Side-chain substitutions in an antibody Fv designed against a Rathayibacter protein

The target is a Rho termination factor N-terminal domain-containing protein from Rathayibacter, or possibly one domain of it: MADYKVTLPWDFPYDQRTRAGVTVTKAYGYEGPLTAEQADEIEADGQFVVEQIEAEQITKPLTKAELLARAETDGLTLDVTKDNTRDEIVAAIEAATQD

The starting binder is an antibody Fv: VH: EVQLVESGGGLVQPGGSLRLSCAASGFTFRKAWMNWVRQAPGKGLEWVGEIKNKANSYTTHYAESVKGRFTISRDDSKNSLYLQMNSLKTEDTAVYYCARLRLGVGDYIGGNIGELPWGQGTTVTVSS VL: DIVMTQTPLSLSVTPGQPASISCKSSQSVVTKTGITLLNWVLQKPGQSPQRLIYEVSNRFSGVPDRFSGSGSGTDFTLKISRVEAEDVGVYYCMQLIPPYTFGQGTKLEIK

The predicted pose of the binder on its target:
């Protein structure tokens, strides 16, 4: 098994397509493991963009400083700083946006 | 499936009023800042206005061309965005899109970037 | 209001050749926290606009890597390394400091 990024062309007329038991949405695509048989079936469909990925190609989450800067840009006032853990900062952001 | 669907467009005389609706699905509408954008026939895109989420007190901003005549509102319990258009002018003739234009900090948590959908548009024609 | 000026307004490209679109803002589109709120949107013929690039240079999922954005401050560029037939349409830059504004659009055609 290898990791793949499977997307739909950005001009695909529908919001999703399923093949080989894998649902690929236009908004998120699919990123994860595929068997050789699944990868072959998805490629043979012809409607998908299929890329085998290296682990380092996975998008990194933002740093604590970046999260705090973006929360400020969104007008949120948080009770956390860079001295808190990332999990504490994420929890504060989620609480501030919950309602 | 992430989707925005506008409705309520039609033909109206100058000076008239019209209310547009936008139904949202497939994303967390209540956390999104929502926008109306219009496109006059054969012209480019023009931003109409924005309404923020509850965390930002539902604050609104409007393009100068519509300020005082148009009002944006939302109902988070119905995942719906609205545009009340009053004192309509012929230059308000356009396709009106609802859209999410800006990512929020929540979209960056975990490194997954959320969706910025546009609707299919609804046509408003202001003509005698 | 921040004026967004795109050049060229029209561009005709042989398939497989690069394309470059300039977008210049009349004022900085960088927030106090250092975030550059400059996006690119594409409207294909007969379709609604679709997101393409956020915050200068970041492609949305599903956007081909032949699209790249760059720039800073007031000067921004969208490049397509090898234009394909599916790339036809009108490209808009937009800035997201209220009141939000769009560039005039750049129509990309295949010749």
């Amino acid at each position: 098994m290898a990791d793949y990024k499977v997307t739909l062309p950005w001009d695909f007329p529908y919001d999703q397509r399923t093949r080989a038991g894998v649902t690929v949405t236009k908004a998120y695509g699919y990123e994860g493991p595929l068997t050789a048989e699944q990868a072959d079936e998805i490629e043979a469909d012809g409607q998908f963009v299929v890329e085998q990925i290296e682990a380092e190609q996975i998008t990194k989450p933002l740093t604590k400083a970046e999260l705090l800067a973006r929360a400020e840009t969104d007008g949120l006032t948080l009770d956390v700083t860079k001295d808190n853990t990332r999990d504490e900062i994420v929890a504060a952001i989620e609480a501030a946006t919950q309602d | 499936e992430v989707q925005l669907v506008e409705s309520g467009g039609g033909l109206v005389q100058p000076g008239g009023s019209l209310r547009l609706s936008c139904a949202a699905s497939g994303f967390t509408f209540r956390k999104a800042w929502m926008n109306w954008v219009r496109q006059a026939p054969g012209k480019g895109l023009e931003w109409v206005g924005e309404i923020k989420n509850k965390a930002n007190s539902y604050t609104t901003h409007y393009a100068e061309s519509v300020k005082g005549r148009f009002t944006i509102s939302r109902d988070d319990s119905k995942n719906s965005l609205y545009l009340q258009m009053n004192s309509l002018k012929t230059e308000d003739t356009a396709v009106y899109y609802c859209a999410r234009l800006r990512l929020g900090v929540g979209d960056y948590i975990g490194g997954n970037i959320g969706e910025l959908p546009w609707g299919q548009g609804t046509t408003v024609t202001v003509s005698s | 209001d921040i004026v967004m000026t795109q050049t060229p307004l029209s561009l005709s490209v042989t398939p497989g050749q690069p394309a470059s679109i300039s977008c210049k803002s009349s004022q900085s589109v960088v927030t106090k926290t250092g975030i550059t709120l400059l996006n690119w949107v594409l409207q294909k013929p007969g379709q609604s606009p679709q997101r393409l690039i956020y915050e200068v240079s970041n492609r949305f999922s599903g956007v081909p890597d032949r699209f790249s954005g760059s720039g800073s401050g007031t000067d921004f560029t969208l490049k397509i390394s090898r234009v394909e037939a599916e790339d036809v349409g009108v490209y808009y830059c937009m800035q997201l400091i209220p009141p939000y504004t769009f560039g005039q659009g750049t129509k990309l055609e295949i010749k």

Residues are numbered sequentially along each chain, without an antibody numbering scheme. All structures and effects on binding described here come from computation, and none has been measured.

The site lies mainly on two helical stretches of the target, L67 to D74 and V90 to T97, with neighbouring loops. In the starting model, heavy-chain V105, Y108 and I109, all in CDR-H3, meet a largely nonpolar surface that includes target L62, L67, V90 and I93. Heavy-chain W33, N56 and R102 gather around target D74, and heavy-chain R30 pairs with target D99. Light-chain T31, T33 and I35 lie along the helix between target A69 and T73, while light-chain E55 forms a salt bridge with target R70. Each candidate is built on the running best, initially the starting design, and compared with it.

The first candidate combines heavy-chain Y108→Q with light-chain T33→M and E55→L, and is predicted to diminish binding. Beforehand, heavy-chain Y108 rests against target L62 and R70 and hydrogen-bonds to R70, the arginine also held by light-chain E55 in CDR-L2. Light-chain T33, in CDR-L1, touches target A69 and E72 and hydrogen-bonds to T73. The candidate cannot be placed reliably, so its new contacts are unknown. Depriving target R70 of both an aromatic neighbour and a countercharge is a plausible cost, but the substitutions cannot be judged separately.

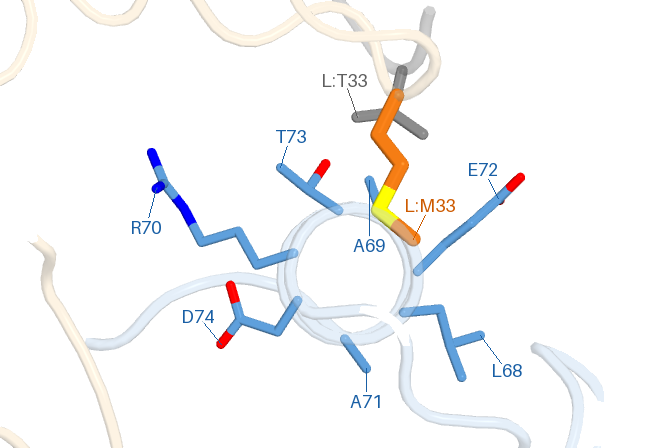
Light-chain T33→M overlaid on the earlier pose beside target L68 to D74, with the old side chain in gray, the new one in orange and target residues in blue. These views use one predicted model apiece and draw its polar contacts as dashes; only those that persist from model to model count as bonds in the text.

With heavy-chain L103→T, Y108→G and E115→D, all in CDR-H3, predicted affinity falls sharply. Heavy-chain L103 only grazes target D74 in the running best, and E115 has no lasting contact. Suspicion therefore rests on position 108, where glycine removes the ring lying against target L62 and R70 and may loosen the loop. No dependable pose is available to check this, and the other substitutions could also affect loop shape.

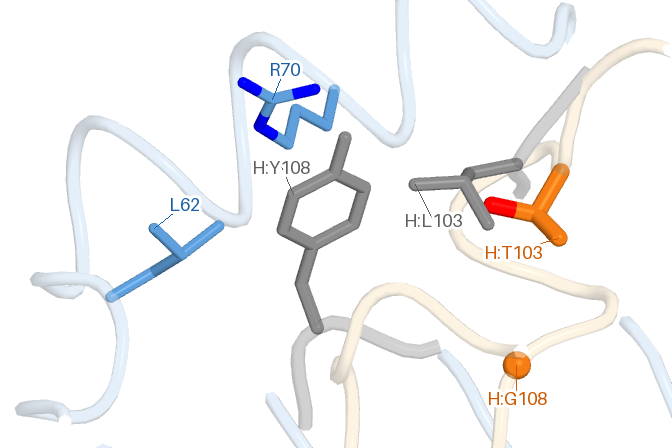
Heavy-chain Y108→G and L103→T overlaid on the earlier pose, with target L62 and R70.

Light-chain T33→S on its own is predicted to be tolerated, with binding about unchanged. Serine keeps the hydroxyl of threonine but lacks its methyl group. In a shifted pose it still touches target A69, and its hydrogen bond goes to E72 instead of T73. One polar contact appears to stand in for another, and the starting design remains the running best.

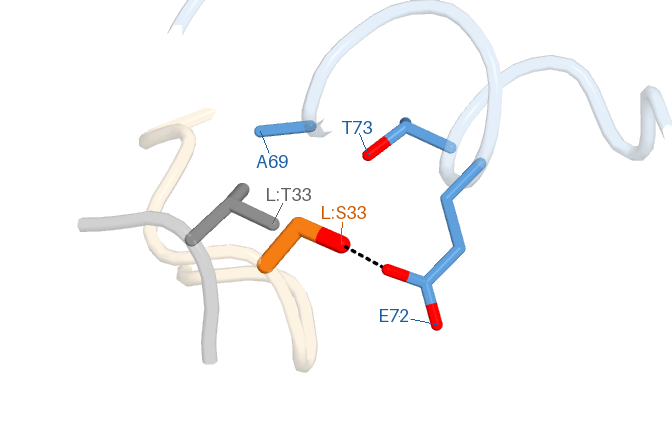
Light-chain T33→S beside target A69, E72 and T73.

The next candidate carries heavy-chain W33→Y and Y108→R together with light-chain T31→P, and the modelled interaction gets weaker. Originally, heavy-chain W33 in CDR-H1 leans on target D74, and light-chain T31 in CDR-L1 on target T73. The new arrangement is too uncertain to assign contacts. Arginine at heavy-chain 108 would bring positive charge near target R70, although the smaller ring of tyrosine or the backbone constraint of proline could also contribute.

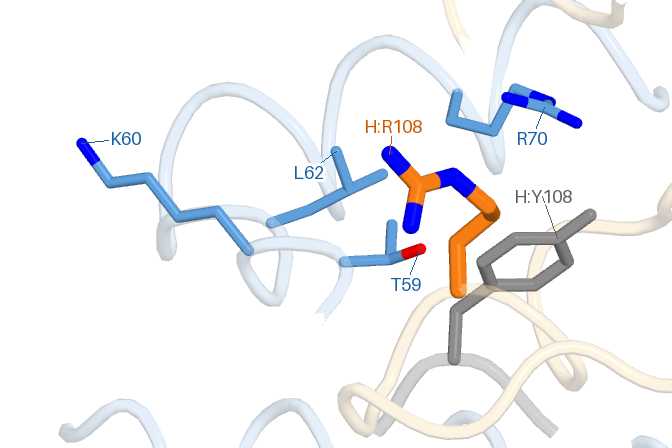
Heavy-chain Y108→R with target T59, K60, L62 and R70.

Heavy-chain R102→G, a single substitution in CDR-H3, is predicted to be damaging. The arginine forms a salt bridge with target D74, whereas glycine has no side chain to offer the carboxylate and makes the backbone more flexible. Although no trustworthy pose emerges, the result suggests that this position benefits from a side chain able to reach D74.

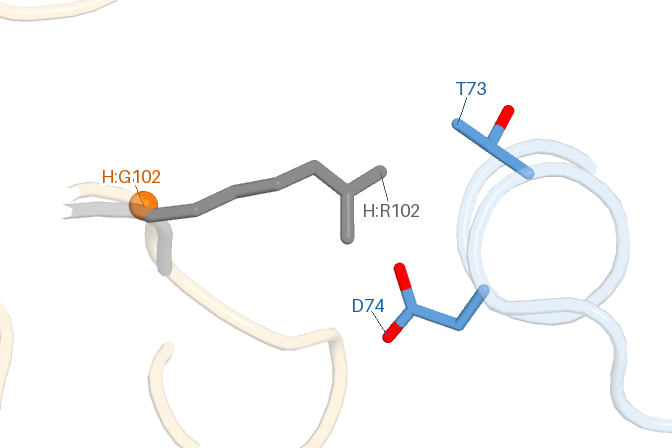
Heavy-chain R102→G overlaid on the earlier pose, next to target T73 and D74.

Heavy-chain I109→D is predicted to diminish binding severely. The isoleucine sits against target V90 and I93, both nonpolar. Where the aspartate would settle is unresolved, but in the same place its charge would have to shed water with no compensating partner on those side chains, a likely reason for the loss. The starting design is still the running best.

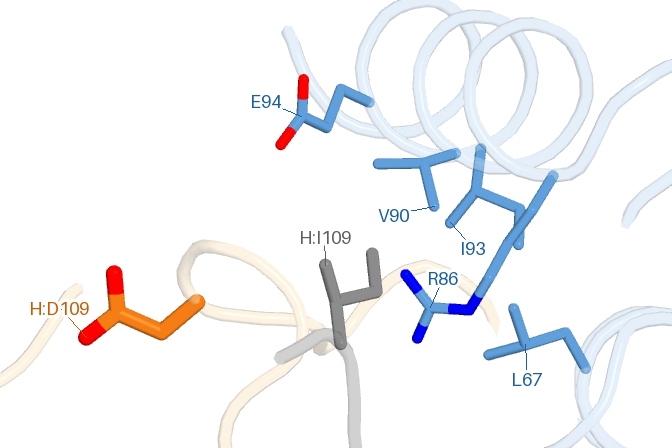
Heavy-chain I109→D overlaid on the earlier pose among target L67, R86, V90, I93 and E94.

Heavy-chain Y108→F is predicted to boost binding, and this candidate becomes the running best. The pose shifts, and the ring stays against target L62 and R70 while the hydrogen bond to R70 disappears with the hydroxyl. That bond is evidently dispensable in the model. The useful feature seems to be the aromatic ring, which can lie against both a leucine and the long side chain of an arginine, though the contacts alone do not show why removing the hydroxyl helps.

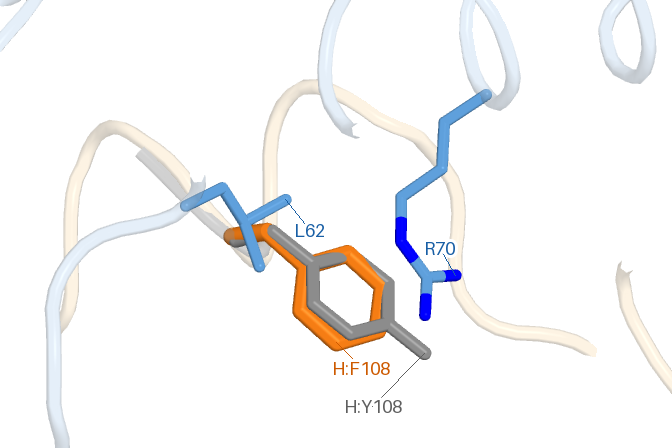
Heavy-chain Y108→F with target L62 and R70, the earlier binder superimposed on the new pose.

When heavy-chain R102→Y and F108→K are combined with light-chain T33→N, predicted affinity falls. In the running best, heavy-chain R102 pairs with target D74 and also hydrogen-bonds to the backbone of T73. In the candidate's altered pose, the tyrosine lies against D74 and hydrogen-bonds to it. Light-chain N33 touches target A69 and hydrogen-bonds to E72 and T73. Heavy-chain K108 still reaches target L62 and R70, but puts its positive charge close to that of R70. This repulsion is the most evident liability, though it is not tested in isolation.

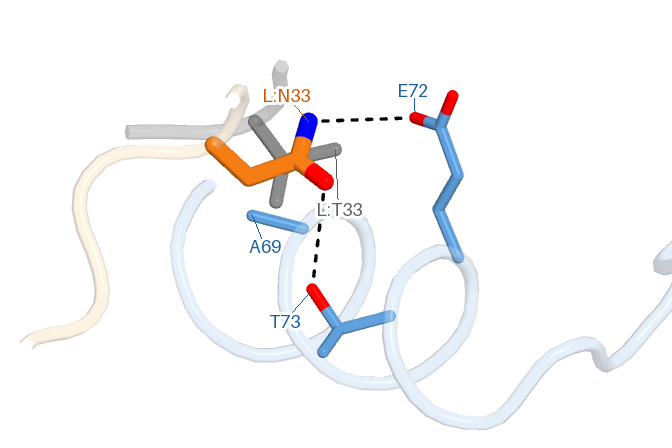
Light-chain T33→N beside target A69, E72 and T73.

Heavy-chain A32→G in CDR-H1, with G106→F and N112→L in CDR-H3, leaves predicted affinity about where it was. None of the original residues holds a steady contact with the target. The pose moves, yet heavy-chain G32 and F106 remain unengaged and L112 only brushes target T59. Added nonpolar bulk seems to bring little when it finds no surface to cover, and these substitutions are not kept.

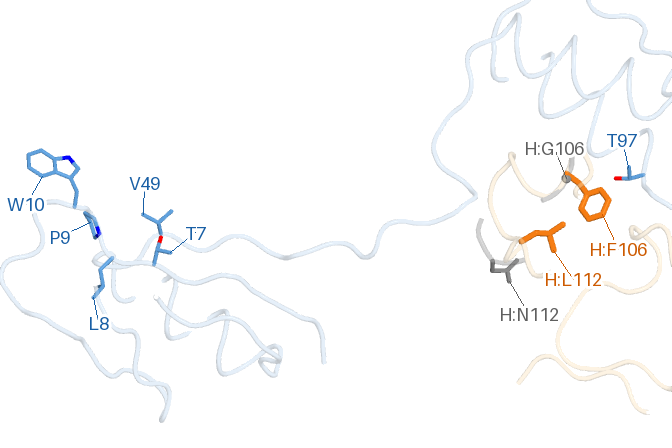
Heavy-chain N112→L and G106→F, shown with target T7 to W10, V49 and T97.

Heavy-chain G110→D is predicted to be tolerated, without clear gain or loss, and the running best is unchanged. Neither residue makes a persistent contact with the target. The contrast with neighbouring position 109 suggests that the cost of an aspartate in CDR-H3 depends on whether it replaces a residue facing the nonpolar surface.

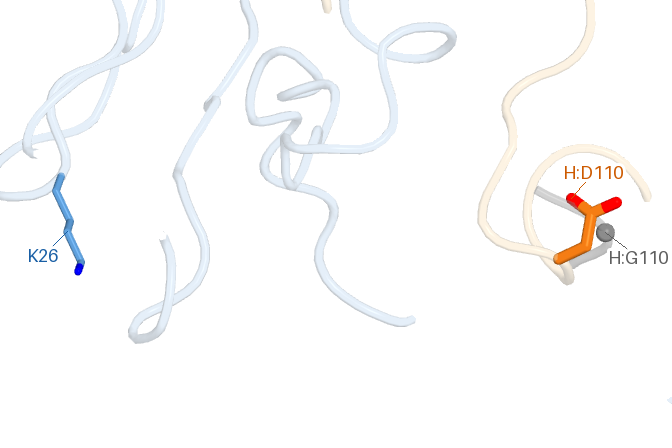
Heavy-chain G110→D, shown with target K26.

With heavy-chain V105→F, the modelled interaction gets much weaker. The valine nestles among target L67, R70, A71, D74 and I93, and its backbone hydrogen-bonds to D74. The phenylalanine candidate yields no reliable placement. Because both side chains are hydrophobic, size and shape are the likely problem: a ring may not fit between the helices without displacing the loop and its backbone hydrogen bond.

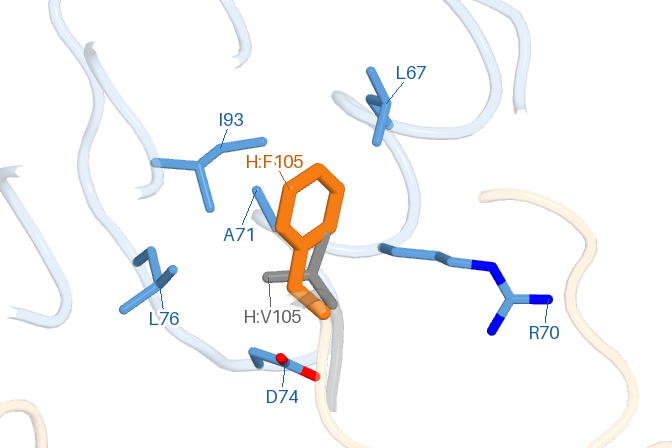
Heavy-chain V105→F overlaid on the earlier pose among target L67, R70, A71, D74, L76 and I93.

Heavy-chain I109→Q is predicted to be damaging. The pose changes, and the close fit of isoleucine against target V90 and I93 gives way to glancing contact with L67, V90 and I93. Glutamine is polar but uncharged, so charge is probably not the only difficulty at this position. A branched hydrocarbon appears to match the patch better than either an amide or a carboxylate.

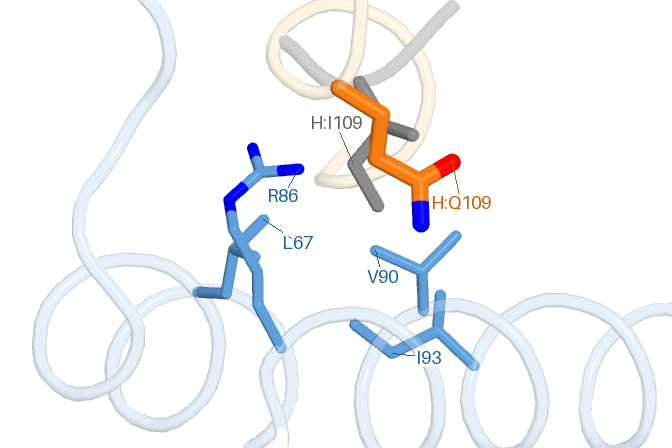
Heavy-chain I109→Q with target L67, R86, V90 and I93, the earlier binder superimposed on the new pose.

Another candidate joins heavy-chain A55→Y, F108→E and I109→Y, and predicted affinity falls steeply. In the running best, heavy-chain A55 in CDR-H2 lightly touches target L76 and A96, F108 covers target L62 and R70, and I109 meets target V90 and I93. The replacements cannot be located with confidence. Glutamate might pair with R70 but gives up the ring, and either tyrosine could crowd the interface, so the cause remains open. The running best still differs from the start only by heavy-chain Y108→F.

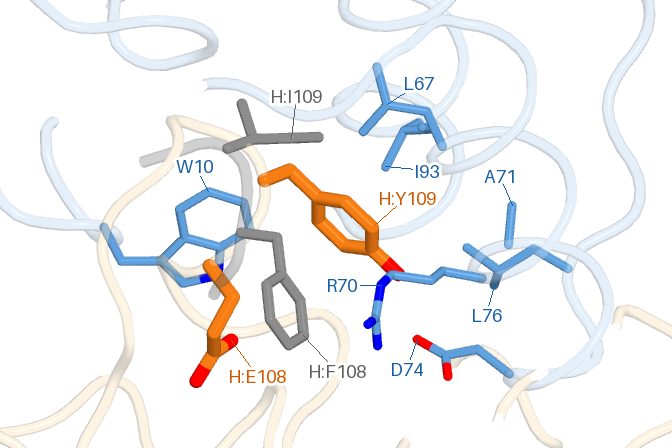
Heavy-chain I109→Y and F108→E overlaid on the earlier pose, with target residues including L67, R70, A71, D74 and I93.

Together, heavy-chain K31→H, R102→Y and G106→L are predicted to be advantageous, and all three pass into the running best. With a shift in pose, heavy-chain H31 in CDR-H1 only skims target T97, where the lysine had rested. Heavy-chain L106 now lies against T97, whereas the glycine had no stable contact. Heavy-chain Y102 exchanges the salt bridge to target D74 and the hydrogen bond to the T73 backbone for close contact and a hydrogen bond with D74. The new leucine contact and the tyrosine's hold on D74 may both help. Neither can be credited alone, particularly as the same tyrosine appears in an earlier candidate with weaker predicted binding.

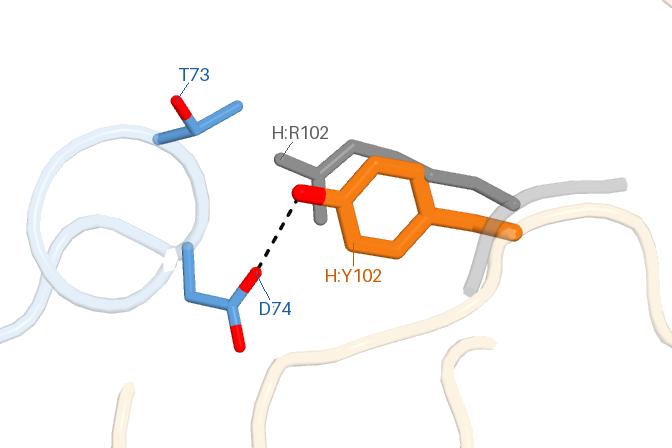
Heavy-chain R102→Y next to target T73 and D74.

With heavy-chain G104→L, the modelled interaction gets stronger, and the substitution is kept. Glycine at this CDR-H3 position scarcely reaches target D74, while leucine settles against it. Leucine cannot pair with the charge, so the gain probably reflects a closer fit around an aspartate that already has hydrogen-bond partners. Replacing glycine may also steady the loop beside heavy-chain V105.

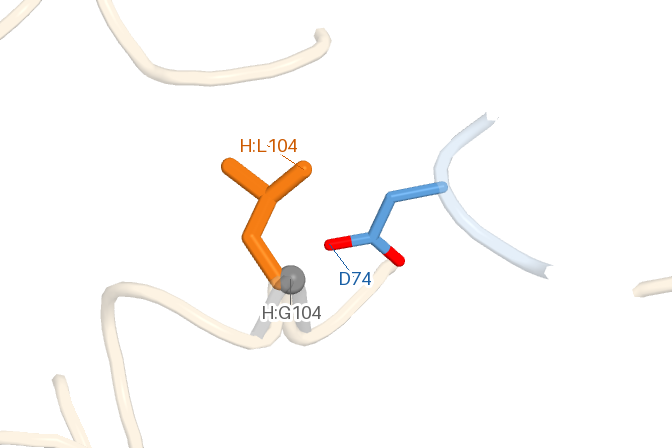
Heavy-chain G104→L next to target D74.

This last candidate is the best overall, carrying heavy-chain K31→H, R102→Y, G104→L, G106→L and Y108→F with an unchanged light chain. Its predicted binding is far better than that of the starting design, and its interface is modelled with moderate confidence.

Its sequence is: VH: EVQLVESGGGLVQPGGSLRLSCAASGFTFRHAWMNWVRQAPGKGLEWVGEIKNKANSYTTHYAESVKGRFTISRDDSKNSLYLQMNSLKTEDTAVYYCARLYLLVLDFIGGNIGELPWGQGTTVTVSS VL: DIVMTQTPLSLSVTPGQPASISCKSSQSVVTKTGITLLNWVLQKPGQSPQRLIYEVSNRFSGVPDRFSGSGSGTDFTLKISRVEAEDVGVYYCMQLIPPYTFGQGTKLEIK

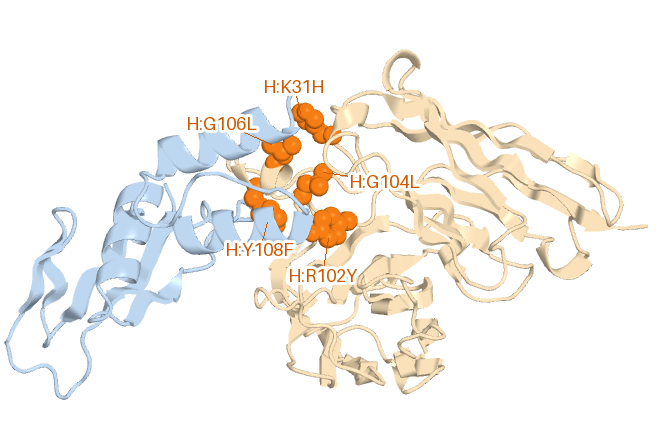
The whole final complex, with the target in pale blue, the binder in pale orange and side chains that differ from the start as orange spheres.

Against this target, the predictions favor a CDR-H3 that lays well-fitted nonpolar side chains across the two helices. On the heavy chain, that means a compact valine at 105 between the helices, phenylalanine at 108 against target L62 and R70, and isoleucine at 109 against target L67, V90 and I93. Heavy-chain L106 extends this surface to target I93 and T97 in the final model, although its separate contribution is untested. The predictions also favor enclosing target D74 while supplying it with hydrogen bonds: heavy-chain W33, Y102 and L104 lie against it, Y102 and the backbone of V105 bond to it, and N56 bonds to its backbone.

Around this core, the final model keeps the salt bridges from light-chain E55 to target R70 and from heavy-chain R30 to target D99, and light-chain S61 hydrogen-bonds to target Q57. Light-chain T31, T33 and I35 cover the region of target T73, with serine predicted to serve about as well at 33. The predictions argue against a bulky ring at heavy-chain 105, polar or charged residues at 109 and glycine at 102. They also disfavor losing the aromatic ring at heavy-chain 108, although that evidence comes only from combined substitutions. Substitutions that leave a side chain with little or no target contact are expected to gain little.